The target is the small nuclear ribonucleoprotein Sm D2 from Pentapetalae: MEEDVPVLINCRNIKKLFGHVRAFDRHCNMVLENVNEMWTETPKTGKGKKKAQPVNKDRVISKMFLRGDSVIIVLRNPK

The starting design is an 83-residue minibinder: PPYKYLEIYAANSSSNLSPKLRKVIRRLVEEIAKKNGEVSANDFKRIFKKIVDDVKKELGPFSDEDRRIIKSIYESGEELLNQ

Here is the predicted structure of the unmutated complex.
Amino acid sequence: MEEDVPVLINCRNIKKLFGHVRAFDRHCNMVLENVNEMWTETPKTGKGKKKAQPVNKDRVISKMFLRGDSVIIVLRNPK
Amino acid sequence: PPYKYLEIYAANSSSNLSPKLRKVIRRLVEEIAKKNGEVSANDFKRIFKKIVDDVKKELGPFSDEDRRIIKSIYESGEELLNQ
Repeated sequence: MEEDVPVLINCRNIKKLFGHVRAFDRHCNMVLENVNEMWTETPKTGKGKKKAQPVNKDRVISKMFLRGDSVIIVLRNPK
Repeated sequence: PPYKYLEIYAANSSSNLSPKLRKVIRRLVEEIAKKNGEVSANDFKRIFKKIVDDVKKELGPFSDEDRRIIKSIYESGEELLNQ
């Protein structure tokens, strides 16, 4: 396995995680490090100022546990 | 390197993903595996779109939630392969 190649994970809540896998089991439970959590939010049109534009959001998480039942797909480019 | 390469793994959790969406994901993993992950961004887009269209013909239209997940997967593959 190409070491230290990050993974891109699509989760059920539409959030994406880009980070490094430190631990992994057969149920896709994972410990991830150096994670950039990414998602978009589309504000609802309130009193209709303008059509809503999606807003990209992210946050950095140094270490996290990810439940396998949240994972849809894991992608990696091992270049 | 001139190759675009994609490793893709589906989590077959006991989650409440719709049967249609699970079929799309399984077929996507299978098609990428046939190519040993050697796909361009254009190949990925073409393959994924065909799978989505085929499943729609077989099992009917996708819910809004499924469409959002499909779009997210499409974007992830494109993002990773256009690096």

The binder's strand pairs with the target strand running from Ile72 to Arg76, while its third helix lies across target Leu8, Asn10, Ile14 and Lys16. Every structure and binding effect described here is computed, not measured. Each variant edits the incumbent, the best design so far.

## Positions 8, 10 and 72

What do Ile8→Lys, Ala10→Gln and Ser72→Gln do? They rank far worse, leaving no reliable pose. Binder Ile8 originally rests against target Ile73 and Leu75, a greasy patch that probably disfavors a charge, though any of the three edits could be responsible.

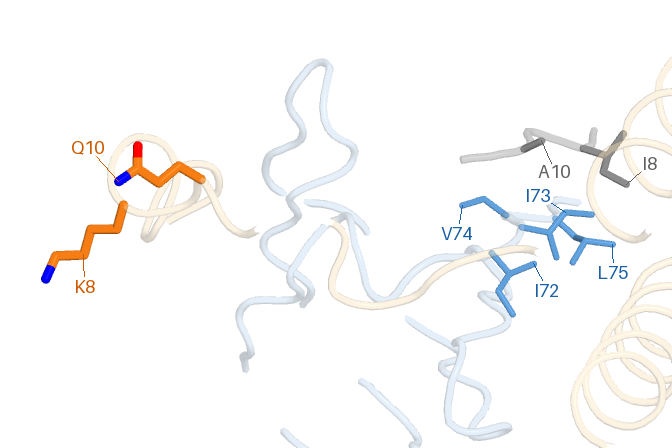
Ile8→Lys and Ala10→Gln (old side chains gray, new orange) are overlaid on the earlier pose beside target residues 72–75 (blue). The close-ups each come from a single predicted structure, whose polar contacts are dashed; only those that persist from model to model count as bonds in the text.

## Positions 9 and 73

How do Tyr9→Lys and Ile73→Pro fare? The variant is a much poorer predicted binder and cannot be placed with confidence. Binder Tyr9 pairs with target Val74, and binder Ile73 touches target Ile73. Proline, lacking a backbone NH, may disrupt the third helix.

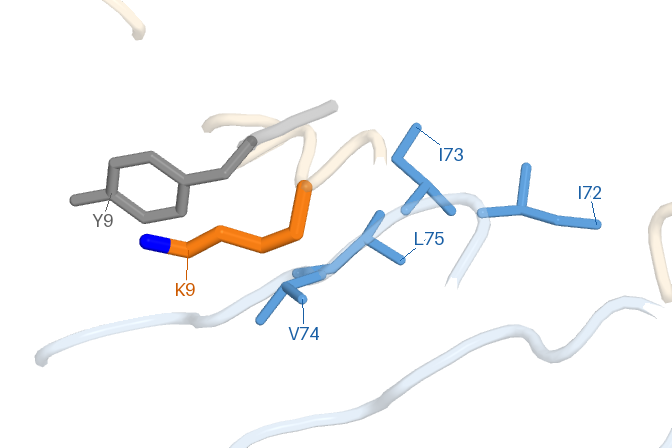
Tyr9→Lys is overlaid on the earlier pose beside target residues 72–75.

## Positions 11, 25 and 28

What about Ala11→Pro, Ile25→Leu and Leu28→Gln? They are predicted to be harmless, but are not kept. Binder Pro11 gives up alanine's backbone hydrogen bond to target Ile72 and touches target Cys28 and Val71. Binder Leu25 settles against target Ile72, perhaps compensating, while Gln28 makes no lasting contact.

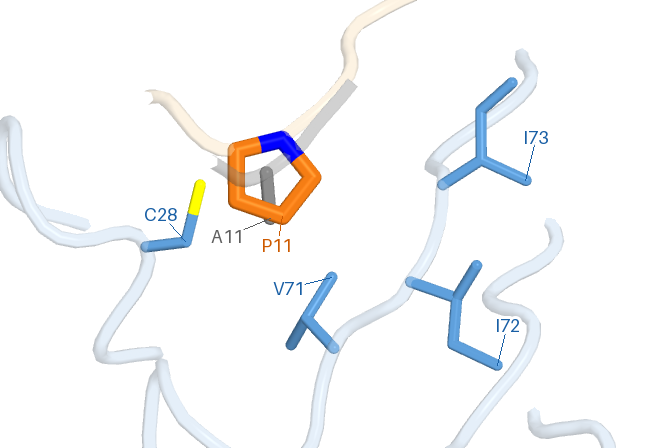
Ala11→Pro is shown with target Cys28, Val71, Ile72 and Ile73.

## Positions 41, 72 and 80

Where do Ala41→Leu, Ser72→Asn and Leu80→Ile lead? The variant ranks better and becomes the incumbent. Binder Asn72 trades serine's hydrogen bonds with target Asn10 and Lys16 for one to the backbone of Ile14. Binder Ile80 adds target Leu8 to its contacts with Leu75, Arg76 and Asn77, plausibly filling that surface better. Binder position 41 stays off the interface.

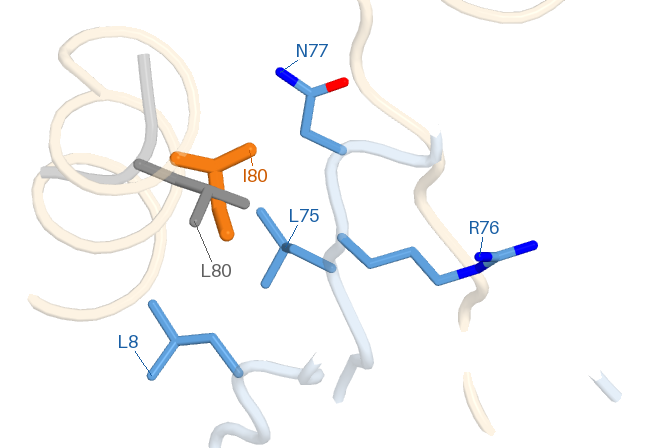
Leu80→Ile is shown with target Leu8, Leu75, Arg76 and Asn77.

## Positions 76 and 80

What happens with Ser76→Ile and Ile80→Leu? They rank far lower. Binder Ile76 adds contact with target Lys16 but cannot make serine's hydrogen bond to Asn10, and binder Leu80 lets go of target Leu8 and Asn77. Covering a polar residue without offering it a partner may be costly.

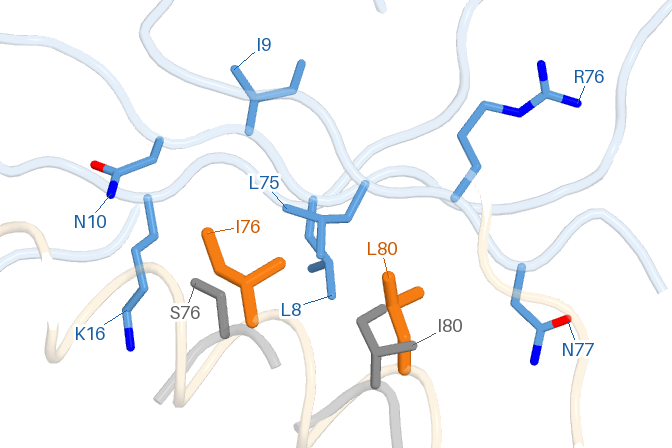
Ser76→Ile and Ile80→Leu are shown with target residues including Leu8, Asn10, Lys16 and Asn77.

## Positions 7, 72 and 83

How do Glu7→Met, Asn72→Glu and Gln83→Trp compare? They are far inferior by the score. Binder Met7 loses both the salt bridge and the backbone pairing with target Arg76. Binder Glu72 forms a salt bridge to target Lys16, but binder Glu75 loses its own, suggesting a mere exchange. Binder Trp83 reaches target Phe18 and Asn36 without rescuing the variant.

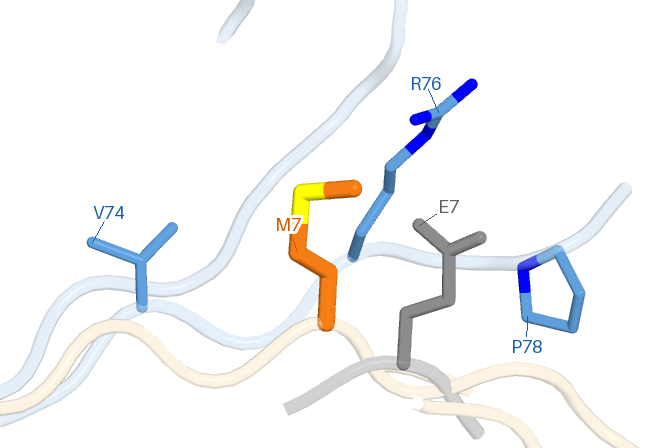
Glu7→Met is shown with target Val74, Arg76 and Pro78.

## Positions 68 and 79

What comes of Arg68→Leu and Glu79→Met? The result is a better predicted binder, and both edits carry forward. Binder Leu68 lies against target Ile14, which arginine only grazes. Binder Met79 gives up a salt bridge to target Lys16 and instead nestles among Leu8, Lys16 and Met38. Both surfaces seem to suit nonpolar side chains.

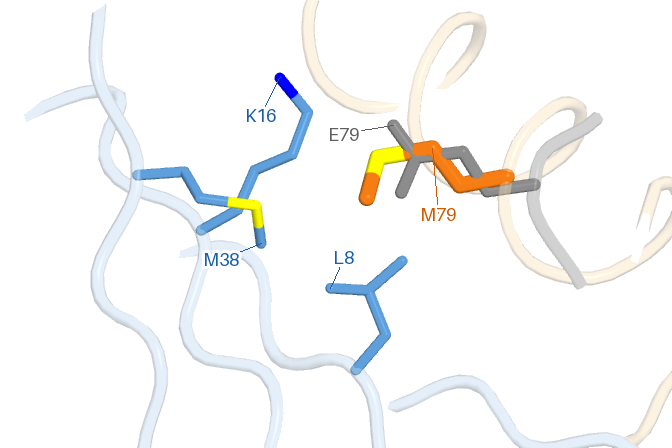
Glu79→Met is shown with target Leu8, Lys16 and Met38.

## Positions 11, 17 and 72

What do Ala11→Asp, Leu17→Tyr and Asn72→Ser bring? The variant ranks worse. Binder Asp11 loses its backbone bond to target Ile72 and puts a charge near nonpolar residues, while binder Tyr17 gains a bond to that backbone. Binder Ser72 bonds to target Asn10 and Lys16 but lacks the packing that asparagine now makes with Ile14 and Lys16.

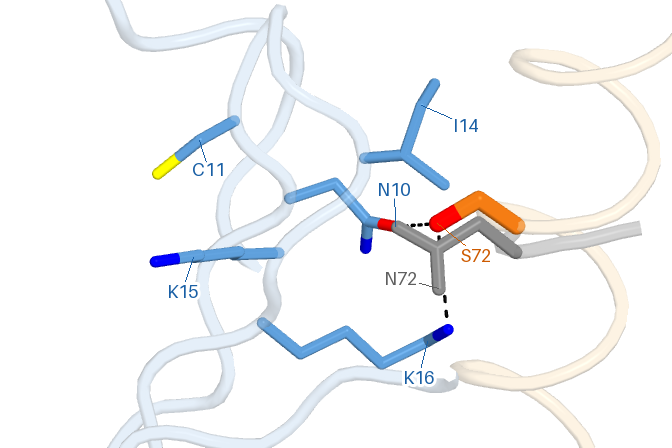
Asn72→Ser is shown with target Asn10, Cys11, Ile14, Lys15 and Lys16.

## Positions 17, 72 and 75

How do Leu17→Lys, Asn72→Tyr and Glu75→His turn out? They are predicted to be very harmful, and no dependable pose emerges. In the incumbent, binder Asn72 and Glu75 both engage target Lys16. Tyrosine may crowd that spot, and histidine cannot supply glutamate's negative charge.

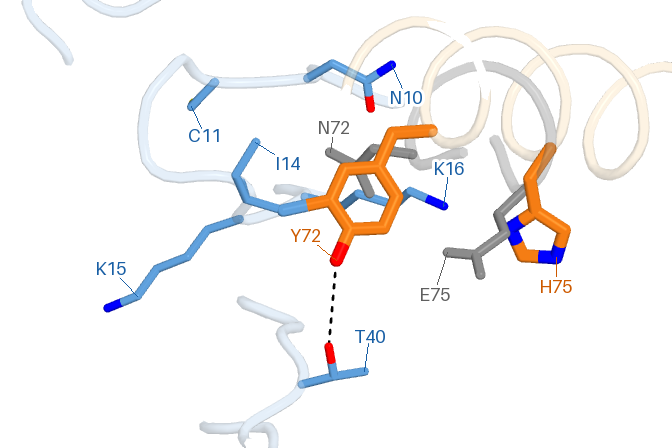
Asn72→Tyr and Glu75→His are shown with target residues including Asn10, Ile14 and Lys16.

## Positions 72 and 79

What is the effect of Asn72→Ser with Met79→Phe? The pair ranks much lower. Binder Ser72 still bonds to target Lys16 but leaves Ile14. Binder Phe79 keeps target Leu8 and Met38 and swaps Lys16 for Phe18; a rigid ring may fit less well than flexible methionine.

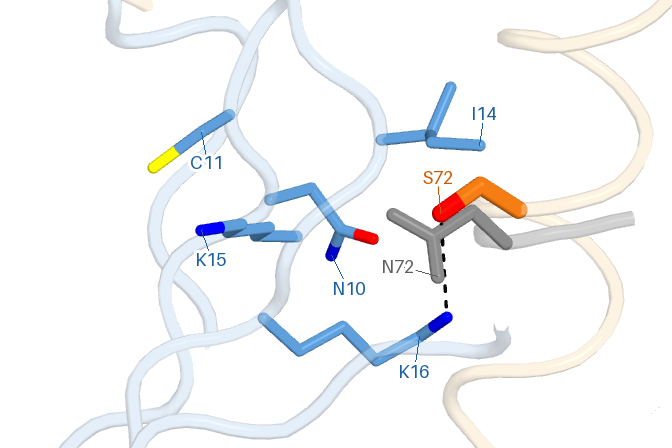
Asn72→Ser is shown with target Asn10, Cys11, Ile14, Lys15 and Lys16.

## Positions 3 and 11

How do Tyr3→Pro and Ala11→Val perform? They are superior by the score, giving a new incumbent. Binder Val11 rests on target Ile73 in place of alanine's contacts with Val71 and Ile72, and binder Tyr9 gains packing with target Val7, Phe24 and Val74. Valine favors strands and may seat this one better, though binder Pro3, which stays clear of the target, could contribute indirectly.

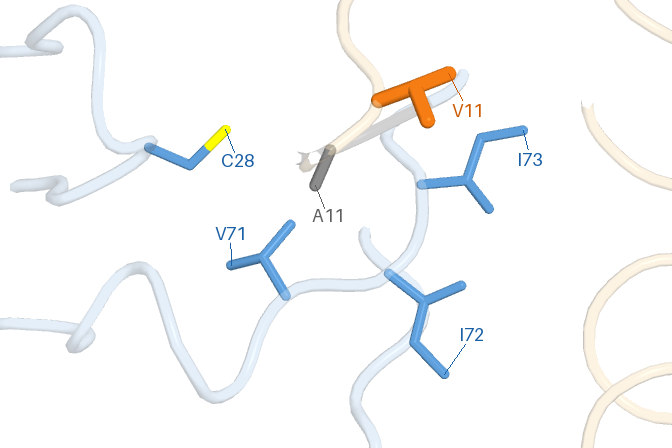
Ala11→Val is shown with target Cys28, Val71, Ile72 and Ile73.

## Positions 17 and 76

What follows from Leu17→Gln and Ser76→Asp? The variant is a far poorer predicted binder. Binder Gln17 loses leucine's hold on target Ile72. Binder Asp76 keeps the bond to target Asn10 and adds a salt bridge to Lys16, but burying its charge may cost more than that returns.

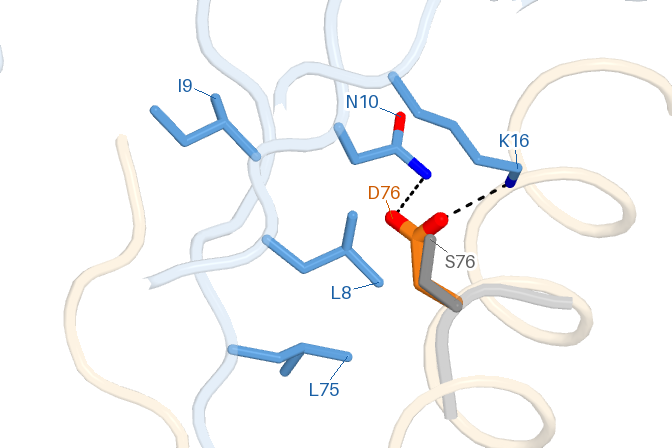
Ser76→Asp is shown with target Leu8, Ile9, Asn10, Lys16 and Leu75.

## Positions 76 and 79

And Ser76→Asp together with Met79→Phe? This ranks far worse. Binder Asp76 again bridges to target Lys16, and Phe79 again moves from target Lys16 to Phe18. Elsewhere, binder Glu65 loses its salt bridge to target Arg12. The local contacts look reasonable and do not explain so large a drop.

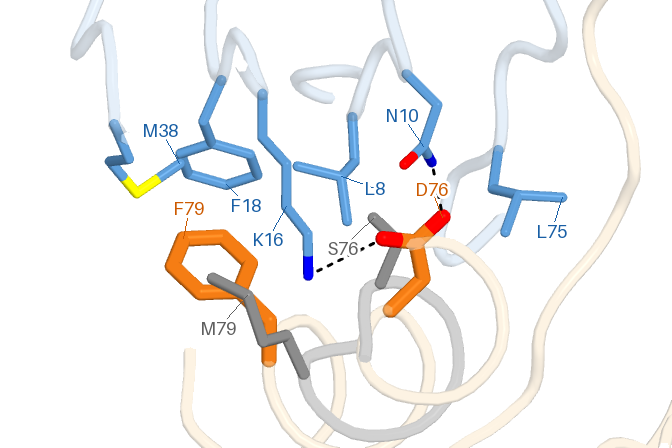
Ser76→Asp and Met79→Phe are shown with target residues including Asn10, Lys16, Phe18 and Met38.

## Positions 5, 17 and 65

What do Tyr5→Leu, Leu17→Phe and Glu65→Gln change? They are predicted to be harmful. Binder Leu5 retains target Pro78 and Lys79, and binder Phe17 adds target Arg12 to Ile72. However, neutral Gln65 loses the salt bridge to target Arg12, and binder Tyr9 slips off target Val7, Phe24 and Arg76. Either loss could matter.

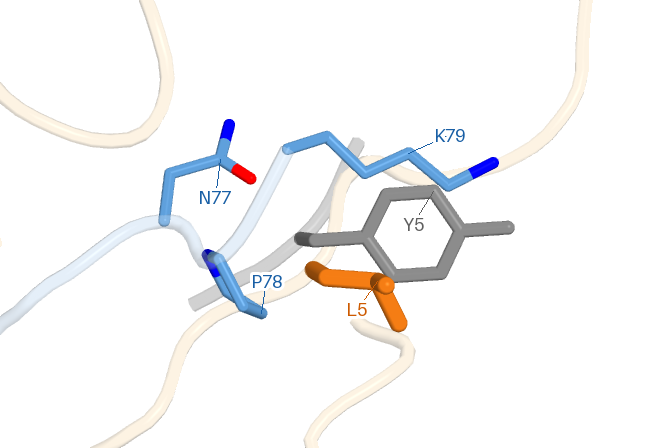
Tyr5→Leu is shown with target Asn77, Pro78 and Lys79.

## Positions 11, 73 and 76

Where do Val11→Met, Ile73→Phe and Ser76→Asp land? They rank far lower, with no trustworthy pose. In the incumbent, binder Val11 and Ile73 both touch target Ile73, and binder Ser76 bonds to target Asn10. Enlarging all three may overfill the interface.

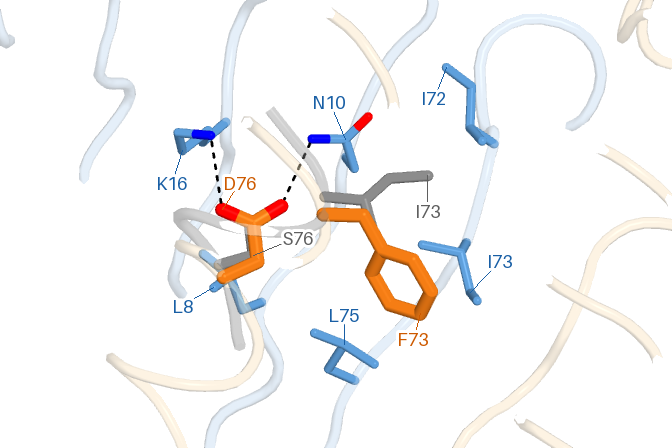
Ile73→Phe and Ser76→Asp are shown with target residues including Asn10, Lys16 and Ile73.

## Positions 5, 7 and 80

What about Tyr5→Phe, Glu7→Met and Ile80→Leu? The variant is inferior by the score. Binder Phe5 keeps tyrosine's contacts, and Leu80 trades target Asn77 for Leu75. Binder Met7 preserves the backbone pairing with target Arg76 but loses the salt bridge, a plausible cost shared with the earlier Met7 variant.

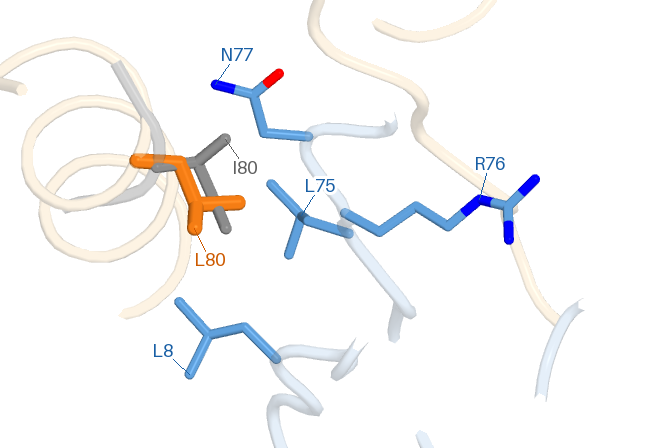
Ile80→Leu is shown with target Leu8, Leu75, Arg76 and Asn77.

## Positions 10, 73 and 80

How do Ala10→Ile, Ile73→Glu and Ile80→Ser fare? They rank much worse, and the pose becomes uncertain. Binder Ala10 sits against target Phe24 and Val74, where isoleucine may not fit. The other edits put polar groups where binder isoleucines cover target Ile73 and Leu8, probably weakening the packing.

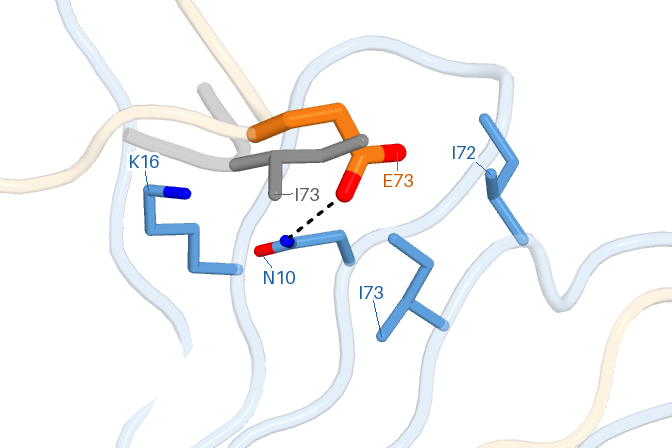
Ile73→Glu is shown with target Asn10, Lys16, Ile72 and Ile73.

## What the predictions favor

The best design carries Tyr3→Pro, Ala11→Val, Ala41→Leu, Arg68→Leu, Ser72→Asn, Glu79→Met and Leu80→Ile. It ranks far above the start, with a confidently modelled interface: PPPKYLEIYAVNSSSNLSPKLRKVIRRLVEEIAKKNGEVSLNDFKRIFKKIVDDVKKELGPFSDEDRLIIKNIYESGEMILNQ

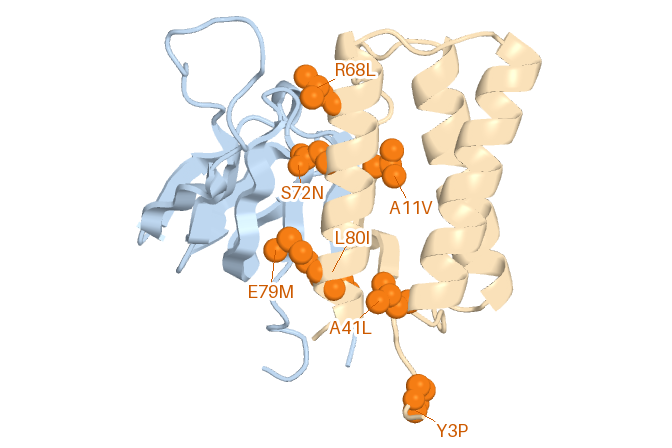
The final complex shows the target in pale blue, the binder in pale orange and the changed side chains as orange spheres.

Because the edits come in groups, preferences at single positions remain inferences. The predictions favor a binder strand paired with target Ile72, Val74 and Arg76. Along it, Glu7 supplies a negative charge for target Arg76, Ile8 and Val11 cover target Ile73, and Tyr9 and a small Ala10 meet target Phe24 and Val74. Just beyond, binder Leu17 covers target Ile72.

On the helix, they favor aliphatic side chains at binder 68 and 73, against target Ile14 and Ile73, with flexible Met79 and branched Ile80 around target Leu8. Compact, neutral Asn72 and Ser76 provide hydrogen bonds to target Lys16 and Asn10, while binder Glu65 and Glu75 pair with target Arg12 and Lys16.

The predictions disfavor variants that replace binder Ile73 or Ser76, put a ring at 79, remove the acid at 7, 65 or 75, or bring charge into the nonpolar patches.